Replacements in a minibinder directed at shikimate kinase

The target was a bacterial shikimate kinase, with the sequence: MSSDHVISLIGFPGSGKSTVGVLLAKRLGLEFIDTDLLIQTREHATLAEIIAASDHHNLRRIEEQVLLDMPIGPSVISTGGSVVYSPTAMERLKKVSTVVYLRATYVTVEYRISLAPDRGIASGADETLADIYSERIPLYEQYADITVDVDNTPAETLAGQITALVDAQ

The starting binder had the sequence: SLSYREILEMLFLILVPLRKRAKKAGRPRLAEAIEKVVKEIVEAKRIVLEEEAERIATGEGSEENQ

Structure prediction before any mutation:
Amino acid sequence: MSSDHVISLIGFPGSGKSTVGVLLAKRLGLEFIDTDLLIQTREHATLAEIIAASDHHNLRRIEEQVLLDMPIGPSVISTGGSVVYSPTAMERLKKVSTVVYLRATYVTVEYRISLAPDRGIASGADETLADIYSERIPLYEQYADITVDVDNTPAETLAGQITALVDAQ
Amino acid sequence: SLSYREILEMLFLILVPLRKRAKKAGRPRLAEAIEKVVKEIVEAKRIVLEEEAERIATGEGSEENQ
Repeated sequence: MSSDHVISLIGFPGSGKSTVGVLLAKRLGLEFIDTDLLIQTREHATLAEIIAASDHHNLRRIEEQVLLDMPIGPSVISTGGSVVYSPTAMERLKKVSTVVYLRATYVTVEYRISLAPDRGIASGADETLADIYSERIPLYEQYADITVDVDNTPAETLAGQITALVDAQ
Repeated sequence: SLSYREILEMLFLILVPLRKRAKKAGRPRLAEAIEKVVKEIVEAKRIVLEEEAERIATGEGSEENQ
């Protein structure tokens, strides 16, 4: 029985963390936790509202605090795309979980983000999506225990791949 | 060996910071030239992914998916 796993999903927005995360949690009989939802419930605001009231640096501080404060037991944790900017939060996740990087090419994330009618990724006024992507990829690679490629791969297949890789640890 | 999309992704990850560096250095002609290369790399990556998706949809194994 694999009910003792703690799995943290990291990856760029549009990599499929929540979709794969739900399927993975269902497959393993684990709780699913979405840290974006935790932030929104604790702040009584959407992520967009938090950024609009301040900036994306403030959102990162809030995300860090949520990740340091949340109790962590057997679960699949879907993290925000900018979590890797917090060494302290990432060190906690690496200590208590297997960190799985959902690796997507720029083309895949650009396409998926373009399909989100309510998503405003251009919250950093001075940076393009390509700038943000190229900055984050090395950080995801730095923290990953396991990497899976998501391009042209259905989410259910990814959940099975992650299960096999985590079980082999 | 690295696949087409892996190599194209590596080139993208090199060139985007180079474009940003050129902008910060006040070299707009260089930044624009690099941007043109970035756009062609994105187009090449799109073609590679589309061809891979077509092979999967037809049930064919892919020798070019490396």

All structures and effects on binding described here were computed, and none was measured in a laboratory.

The first mutant changed binder lysine 45 to alanine and glutamate 52 to lysine, both in the second helix. Lys45 had rested against target Val107, and Glu52 had hydrogen-bonded to target Asn152. For predicted binding, the pair was highly beneficial, and the mutant became the reference, the design on which further replacements were built and judged. Ala45 only grazed Val107, Lys52 lay against Asn152 without the hydrogen bond, and binder Arg5 gained a salt bridge to target Asp149. This comparison alone could not apportion the credit.

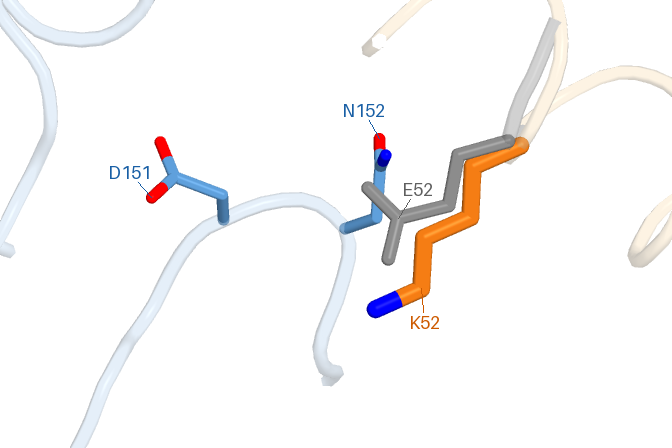
Glutamate 52 to lysine beside target Asp151 and Asn152, with the old side chain gray, the new one orange and target residues blue. Here and below, any dashes link polar atoms that lie close in one sampled model; the discussion ignores those that don't recur across predictions.

The next mutant combined leucine 13 to lysine, proline 17 to isoleucine, leucine 49 to lysine and isoleucine 56 to glutamate. In the first helix, Leu13 had touched target Tyr133, Ser134 and Ile137, and Pro17 had met Ser134. In the second, Leu49 had contacted target Val107, Asp151 and Asn152, and Ile56 had brushed Asn152. The mutant was predicted to associate far less readily than the reference. It could not be placed reliably on the target, possibly because charges had replaced packed leucines.

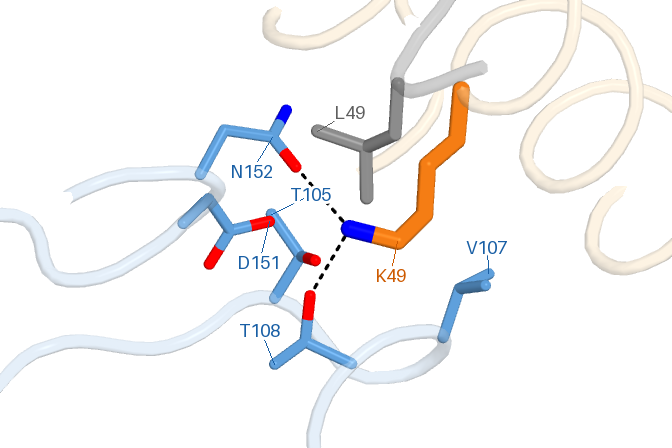
Leucine 49 to lysine, with target Val107, Asp151 and Asn152.

Arginine 5 to histidine was paired with valine 42 to tryptophan. Binder Arg5 had lain against target Thr105 while pairing with Asp149, and binder Val42 had touched target Tyr106. The result was a large loss in predicted affinity, with no dependable bound arrangement. Histidine may have been too short and too weakly charged, or tryptophan too bulky.

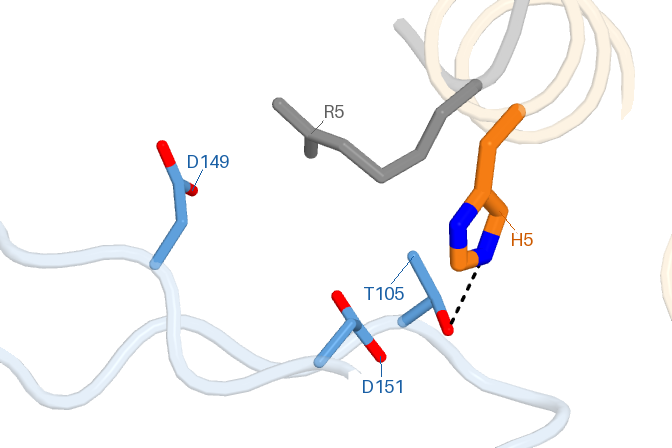
Arginine 5 to histidine, with target Thr105, Asp149 and Asp151.

Isoleucine 56 to lysine altered the far end of the second helix, where contact with target Asn152 had been faint. The computed effect on binding was negative. Lys56 hydrogen-bonded to the backbone of Asn152, but binder Lys52 lost its packing on that residue. The lysines, a helical turn apart, may have repelled each other.

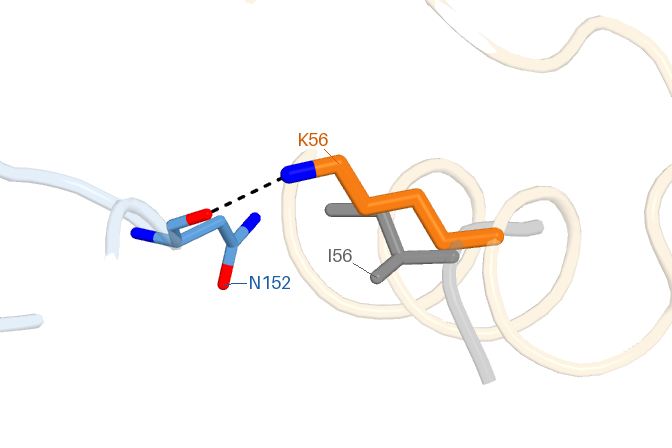
Isoleucine 56 to lysine, with target Asn152.

Glutamate 9 to arginine reversed a charge in the first helix. Glu9 had packed against target Thr105 and Tyr133, with hydrogen bonds to Tyr133 and the backbone of Tyr106. The replacement was predicted to be detrimental. Arg9 formed a salt bridge with target Glu141 but lay near target Arg103, and binder Lys52 lost its packing on target Asn152. The new bridge probably could not repay the lost contacts and the nearby like charge.

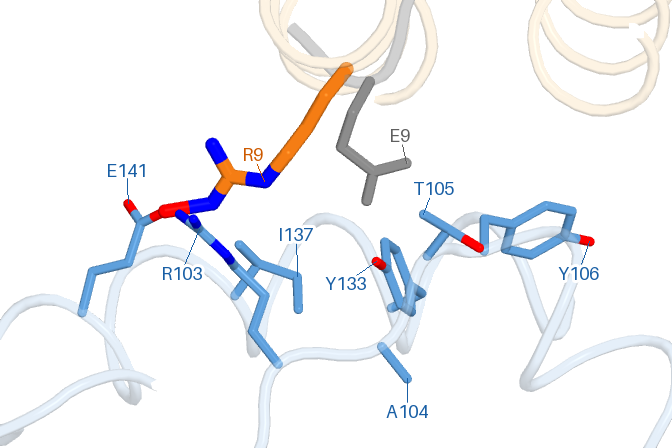
Glutamate 9 to arginine, with target Arg103, Tyr106, Tyr133 and Glu141.

Leucine 49 to valine shortened a residue that had packed against target Val107 and Asp151 and made a backbone hydrogen bond to Asn152. The modelled interface became weaker. Val49 scarcely reached Val107 or Asn152, and binder Arg5 lost its bridge to target Asp149, although binder Ala45 now met Val107. The reach of leucine appeared necessary to fill this site.

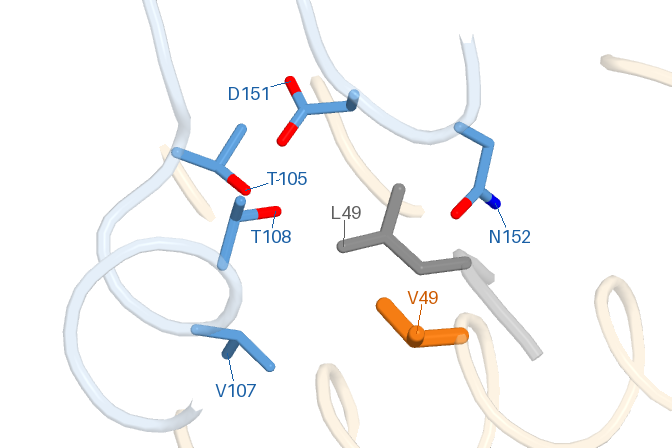
Leucine 49 to valine, with target Val107, Asp151 and Asn152.

Another mutant carried arginine 5 to lysine, arginine 19 to proline, lysine 20 to phenylalanine and isoleucine 56 to valine. Binder Arg5, Arg19 and Lys20 had formed salt bridges with target Asp149, Asp131 and Glu127, respectively, while Ile56 had skimmed target Asn152. For predicted binding, the set was very harmful, and no credible complex emerged. Lost charge pairs and a helix disrupted by proline were both plausible causes.

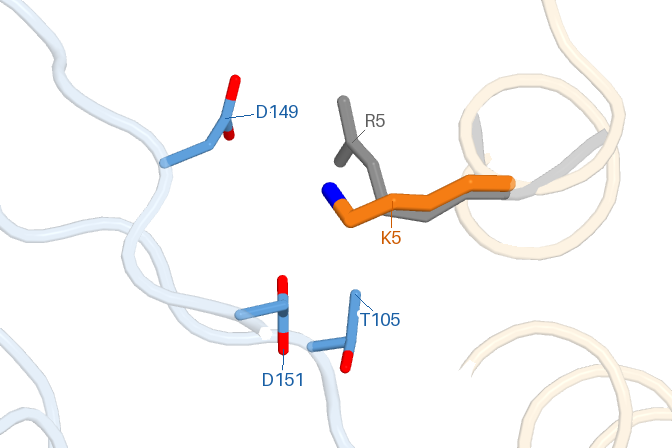
Arginine 5 to lysine, overlaid on the reference complex beside target Thr105, Asp149 and Asp151.

Glutamate 9 to valine, arginine 19 to isoleucine, arginine 46 to glutamate and isoleucine 56 to asparagine were then made together. Glu9 had hydrogen-bonded to target Tyr106 and Tyr133, Arg19 had engaged target Thr128 and Asp131, Arg46 had touched target Val107 and paired with Glu110, and Ile56 had grazed target Asn152. This mutant was expected to associate much less readily than the reference. Its placement was uncertain, so repulsion between binder Glu46 and target Glu110, on top of lost polar contacts, remained a conjecture.

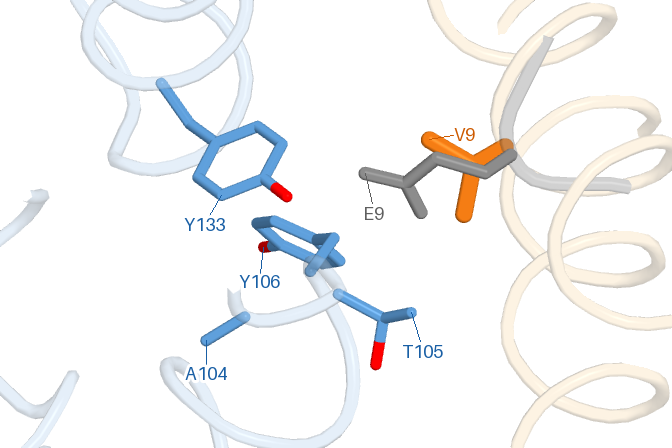
Glutamate 9 to valine, overlaid on the reference complex beside target Thr105, Tyr106 and Tyr133.

Arginine 19 to lysine conserved the charge of a first-helix residue that had hydrogen-bonded to target Thr128 and formed a salt bridge with Asp131. The binder showed a loss in predicted affinity. Lys19 kept the bridge but not the hydrogen bond, and binder Lys20 parted from target Glu127. The broad guanidinium group of arginine probably served neighboring partners in a way that an amino group could not.

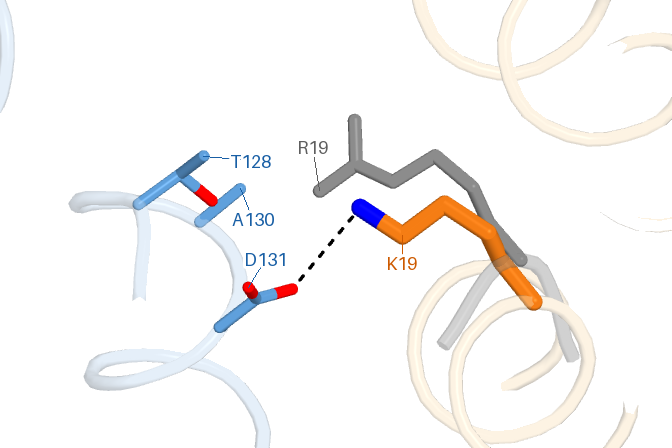
Arginine 19 to lysine, with target Thr128, Ala130 and Asp131.

Leucine 13 to alanine trimmed the side chain that had lain across target Tyr133, Ser134 and Ile137. The computed effect on binding was strongly negative. Ala13 kept only a glancing contact with Ser134, suggesting that this face of the target helix needed a sizeable nonpolar group to cover it.

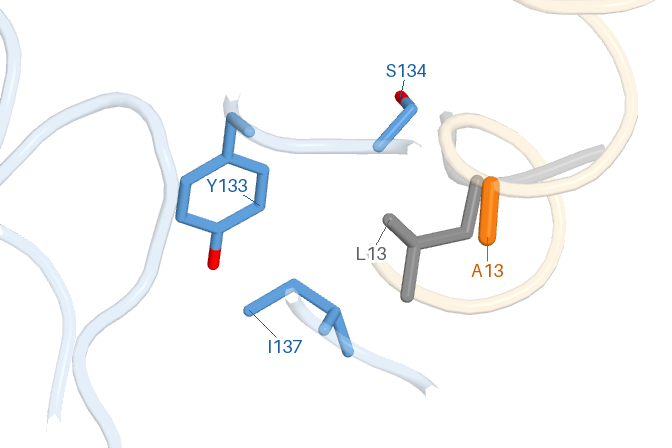
Leucine 13 to alanine, with target Tyr133, Ser134 and Ile137.

Glutamate 9 to asparagine accompanied alanine 45 to methionine. Glu9 had engaged target Thr105, Tyr106 and Tyr133, whereas Ala45 had hardly reached target Val107. The pair was predicted to be highly detrimental. Met45 packed against Val107, but Asn9 kept only the hydrogen bond to Tyr133, and binder Lys52 no longer rested on target Asn152. Losing the bond to the Tyr106 backbone may have mattered, although neither replacement was examined alone.

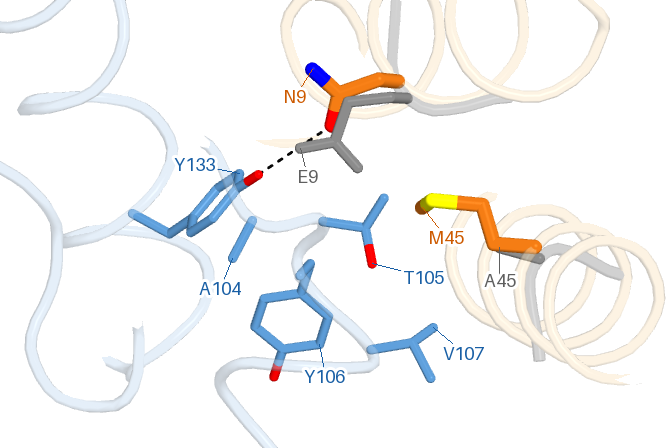
Glutamate 9 to asparagine and alanine 45 to methionine, with target Thr105, Tyr106, Val107 and Tyr133.

Lysine 52 to glutamate returned the starting residue to a position that lay against target Asn152. The modelled interface became stronger, and this mutant became the reference. Glu52 recovered its hydrogen bond to Asn152, a likely source of the gain, although binder Arg5 lost its bridge to target Asp149. Only lysine 45 to alanine now separated the reference from the start, which traced the first improvement to that replacement. Lysine had apparently been ill suited to the surface around target Val107.

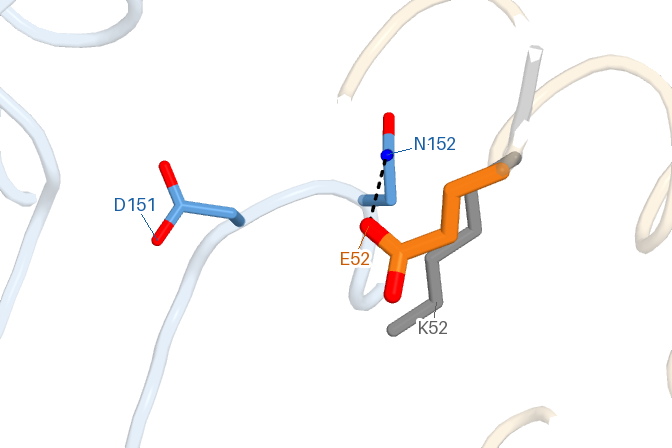
Lysine 52 to glutamate, with target Asp151 and Asn152.

Isoleucine 14 to arginine, in the first helix, was combined with glycine 61 to glutamate, in a loop. Neither old residue had touched the target consistently. For predicted binding, the pair was inconsequential, and it was not retained. The new side chains likewise found no lasting partner on the target.

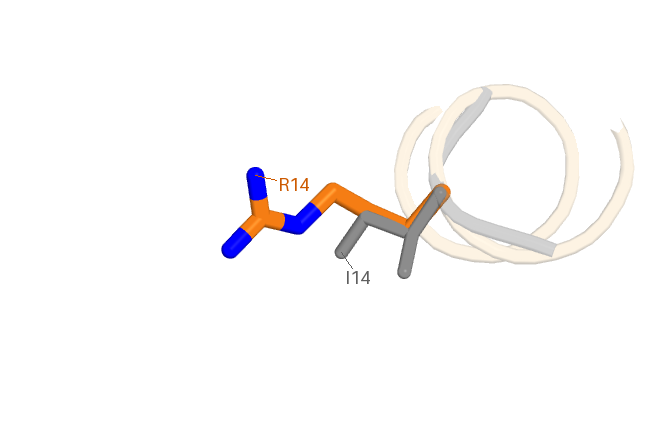
Isoleucine 14 to arginine, with no target residue near enough to be drawn.

Isoleucine 56 to lysine was repeated on the new reference, where Ile56 still only brushed target Asn152. The mutant was predicted to associate about as readily as the reference, which stayed unchanged. Lys56 again bonded to the Asn152 backbone, while binder Glu52 lost its packing there. The trade seemed roughly even, perhaps because Lys56 now had an acidic neighbor at position 52.

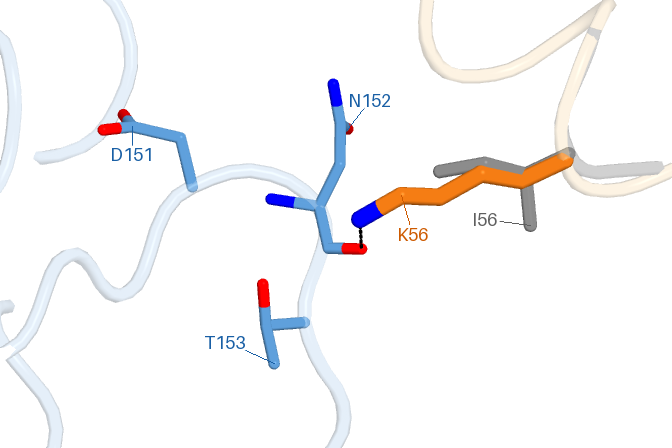
Isoleucine 56 to lysine, with target Asp151, Asn152 and Thr153.

Methionine 10 to arginine changed a first-helix residue that had made no persistent contact with the target. Computed affinity stayed about level with the reference, and the replacement was set aside. Arg10 did not engage the target either, which probably explained the indifference, although binder Glu52 lost its packing on target Asn152.

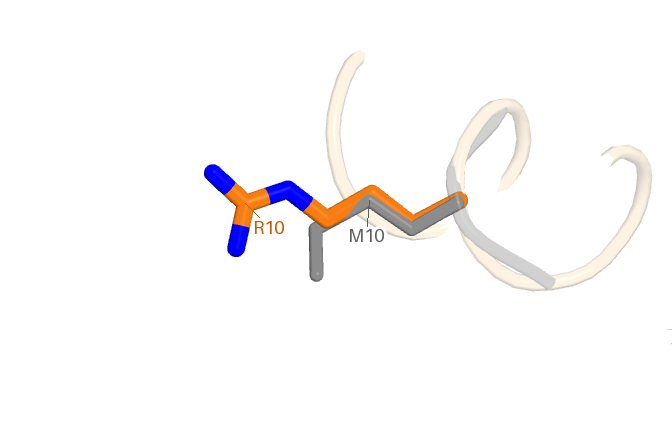
Methionine 10 to arginine, with no target residue close enough to appear.

Isoleucine 14 to arginine was next made alone, at a position that had lacked any regular target partner. It was predicted to be severely detrimental, and no bound arrangement could be assigned with confidence. The contacts explained neither this loss nor the earlier tolerance of Arg14 alongside binder Glu61.

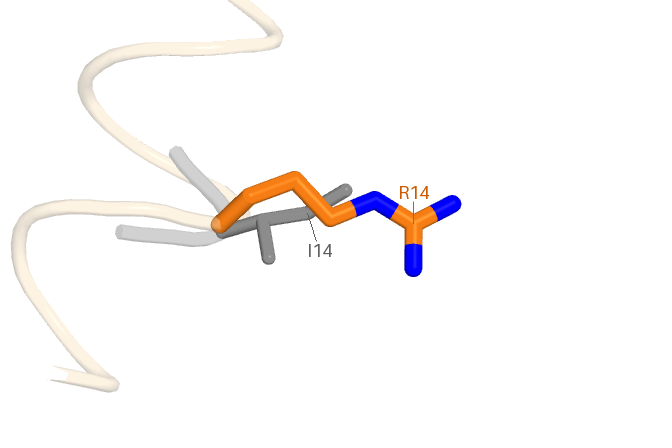
Isoleucine 14 to arginine, overlaid on the reference complex, with no target residue in range.

Alanine 53 to isoleucine enlarged a second-helix residue that had just reached target Asn152. The modelled interface became weaker. Ile53 met target Tyr111 and binder Ala45 met target Val107, but binder Leu49 lost its packing on target Asp151 and its backbone hydrogen bond to Asn152. The added bulk probably shifted the helix from its seat.

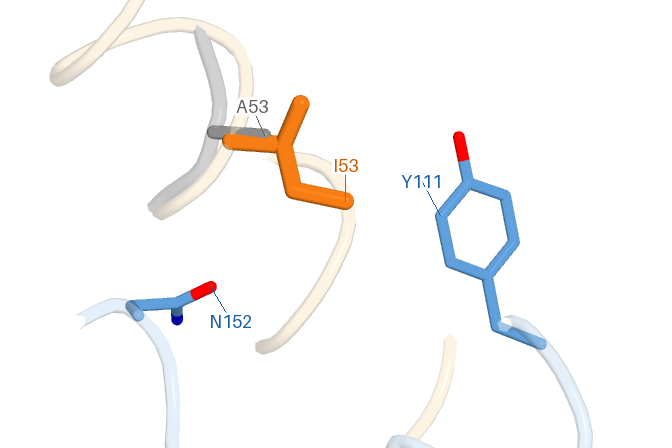
Alanine 53 to isoleucine beside target Tyr111 and Asn152, with the reference binder overlaid on the mutant complex.

A further mutant joined glutamate 9 to leucine, methionine 10 to arginine, alanine 45 to glutamate and isoleucine 56 to lysine. Glu9 had touched target Thr105 and hydrogen-bonded to Tyr133 and the Tyr106 backbone. Met10 had lacked a partner, and Ala45 and Ile56 had grazed target Val107 and Asn152, respectively. For predicted binding, the combination was beneficial, and it became the reference.

Leu9 packed against target Ile137, while Glu45 lay against target Thr105 and Val107 and hydrogen-bonded to the backbone of Tyr106 and Val107. Binder Arg10 and Glu6 paired with target Glu141 and Arg103, respectively, though each also lay near a like charge. Lys56 bonded to target Thr153 and the Asn152 backbone. Binder Leu49 gained packing on target Thr105, whereas binder Arg5, Leu13 and Glu52 each lost some packing. Glu45 may have taken over the backbone recognition formerly supplied by Glu9, freeing position 9 for a nonpolar residue. No single replacement could be credited, and Arg10 and Lys56 had each been neutral alone on the preceding reference.

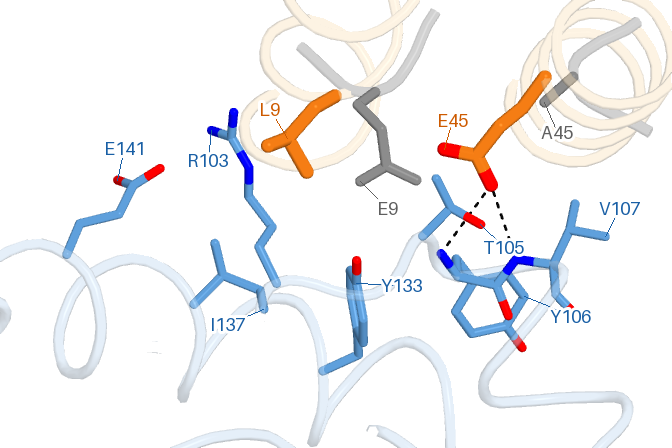
Glutamate 9 to leucine and alanine 45 to glutamate, with target Thr105, Tyr106, Val107, Tyr133 and Ile137.

Phenylalanine 12 to valine removed a first-helix ring that had nestled among target Tyr106, Ala130 and Tyr133. The mutant was predicted to associate far less readily than the reference. Val12 reached only Tyr133, and nearby contacts rearranged, with binder Leu9 leaving target Ile137 for Arg103. Valine was probably too small to span the space between the tyrosines.

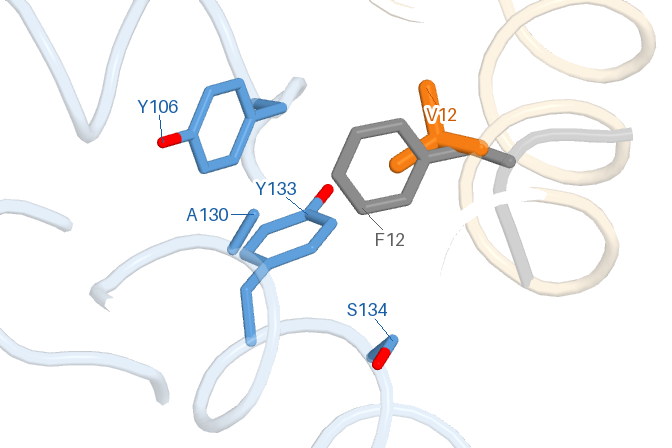
Phenylalanine 12 to valine, with target Tyr106, Ala130 and Tyr133.

The best design overall differed from the start by glutamate 9 to leucine, methionine 10 to arginine, lysine 45 to glutamate and isoleucine 56 to lysine. It was predicted to bind far better than the starting binder, through a confidently modelled interface, and had the sequence: SLSYREILLRLFLILVPLRKRAKKAGRPRLAEAIEKVVKEIVEAERIVLEEEAERKATGEGSEENQ

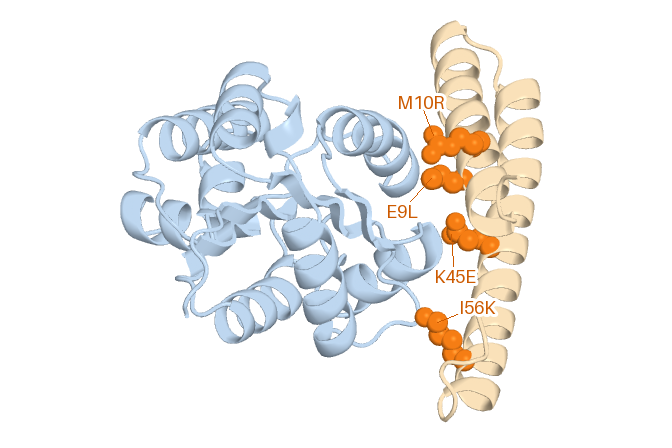
The whole final complex, with the target pale blue, the binder pale orange and side chains that differ from the start as orange spheres.

Against this target, the predictions favored a binder with a substantial nonpolar center: Phe12 between target Tyr106 and Tyr133, Leu13 against target Ser134 and Ile137, and Leu49 against target Val107 and Asp151. At binder position 19 they preferred arginine, which served both target Thr128 and Asp131, and at position 52 they preferred glutamate to lysine. Binder Arg5 and Lys20 met acidic target residues, but neither was varied alone. The favored set also placed Glu45 against the target backbone at Tyr106 and Val107, in company with Leu9, Arg10 and Lys56. The predictions disfavored smaller side chains at binder positions 12, 13 and 49, lysine at 45, arginine at 9, the bulk of isoleucine at 53 and, for no evident reason, arginine introduced alone at 14.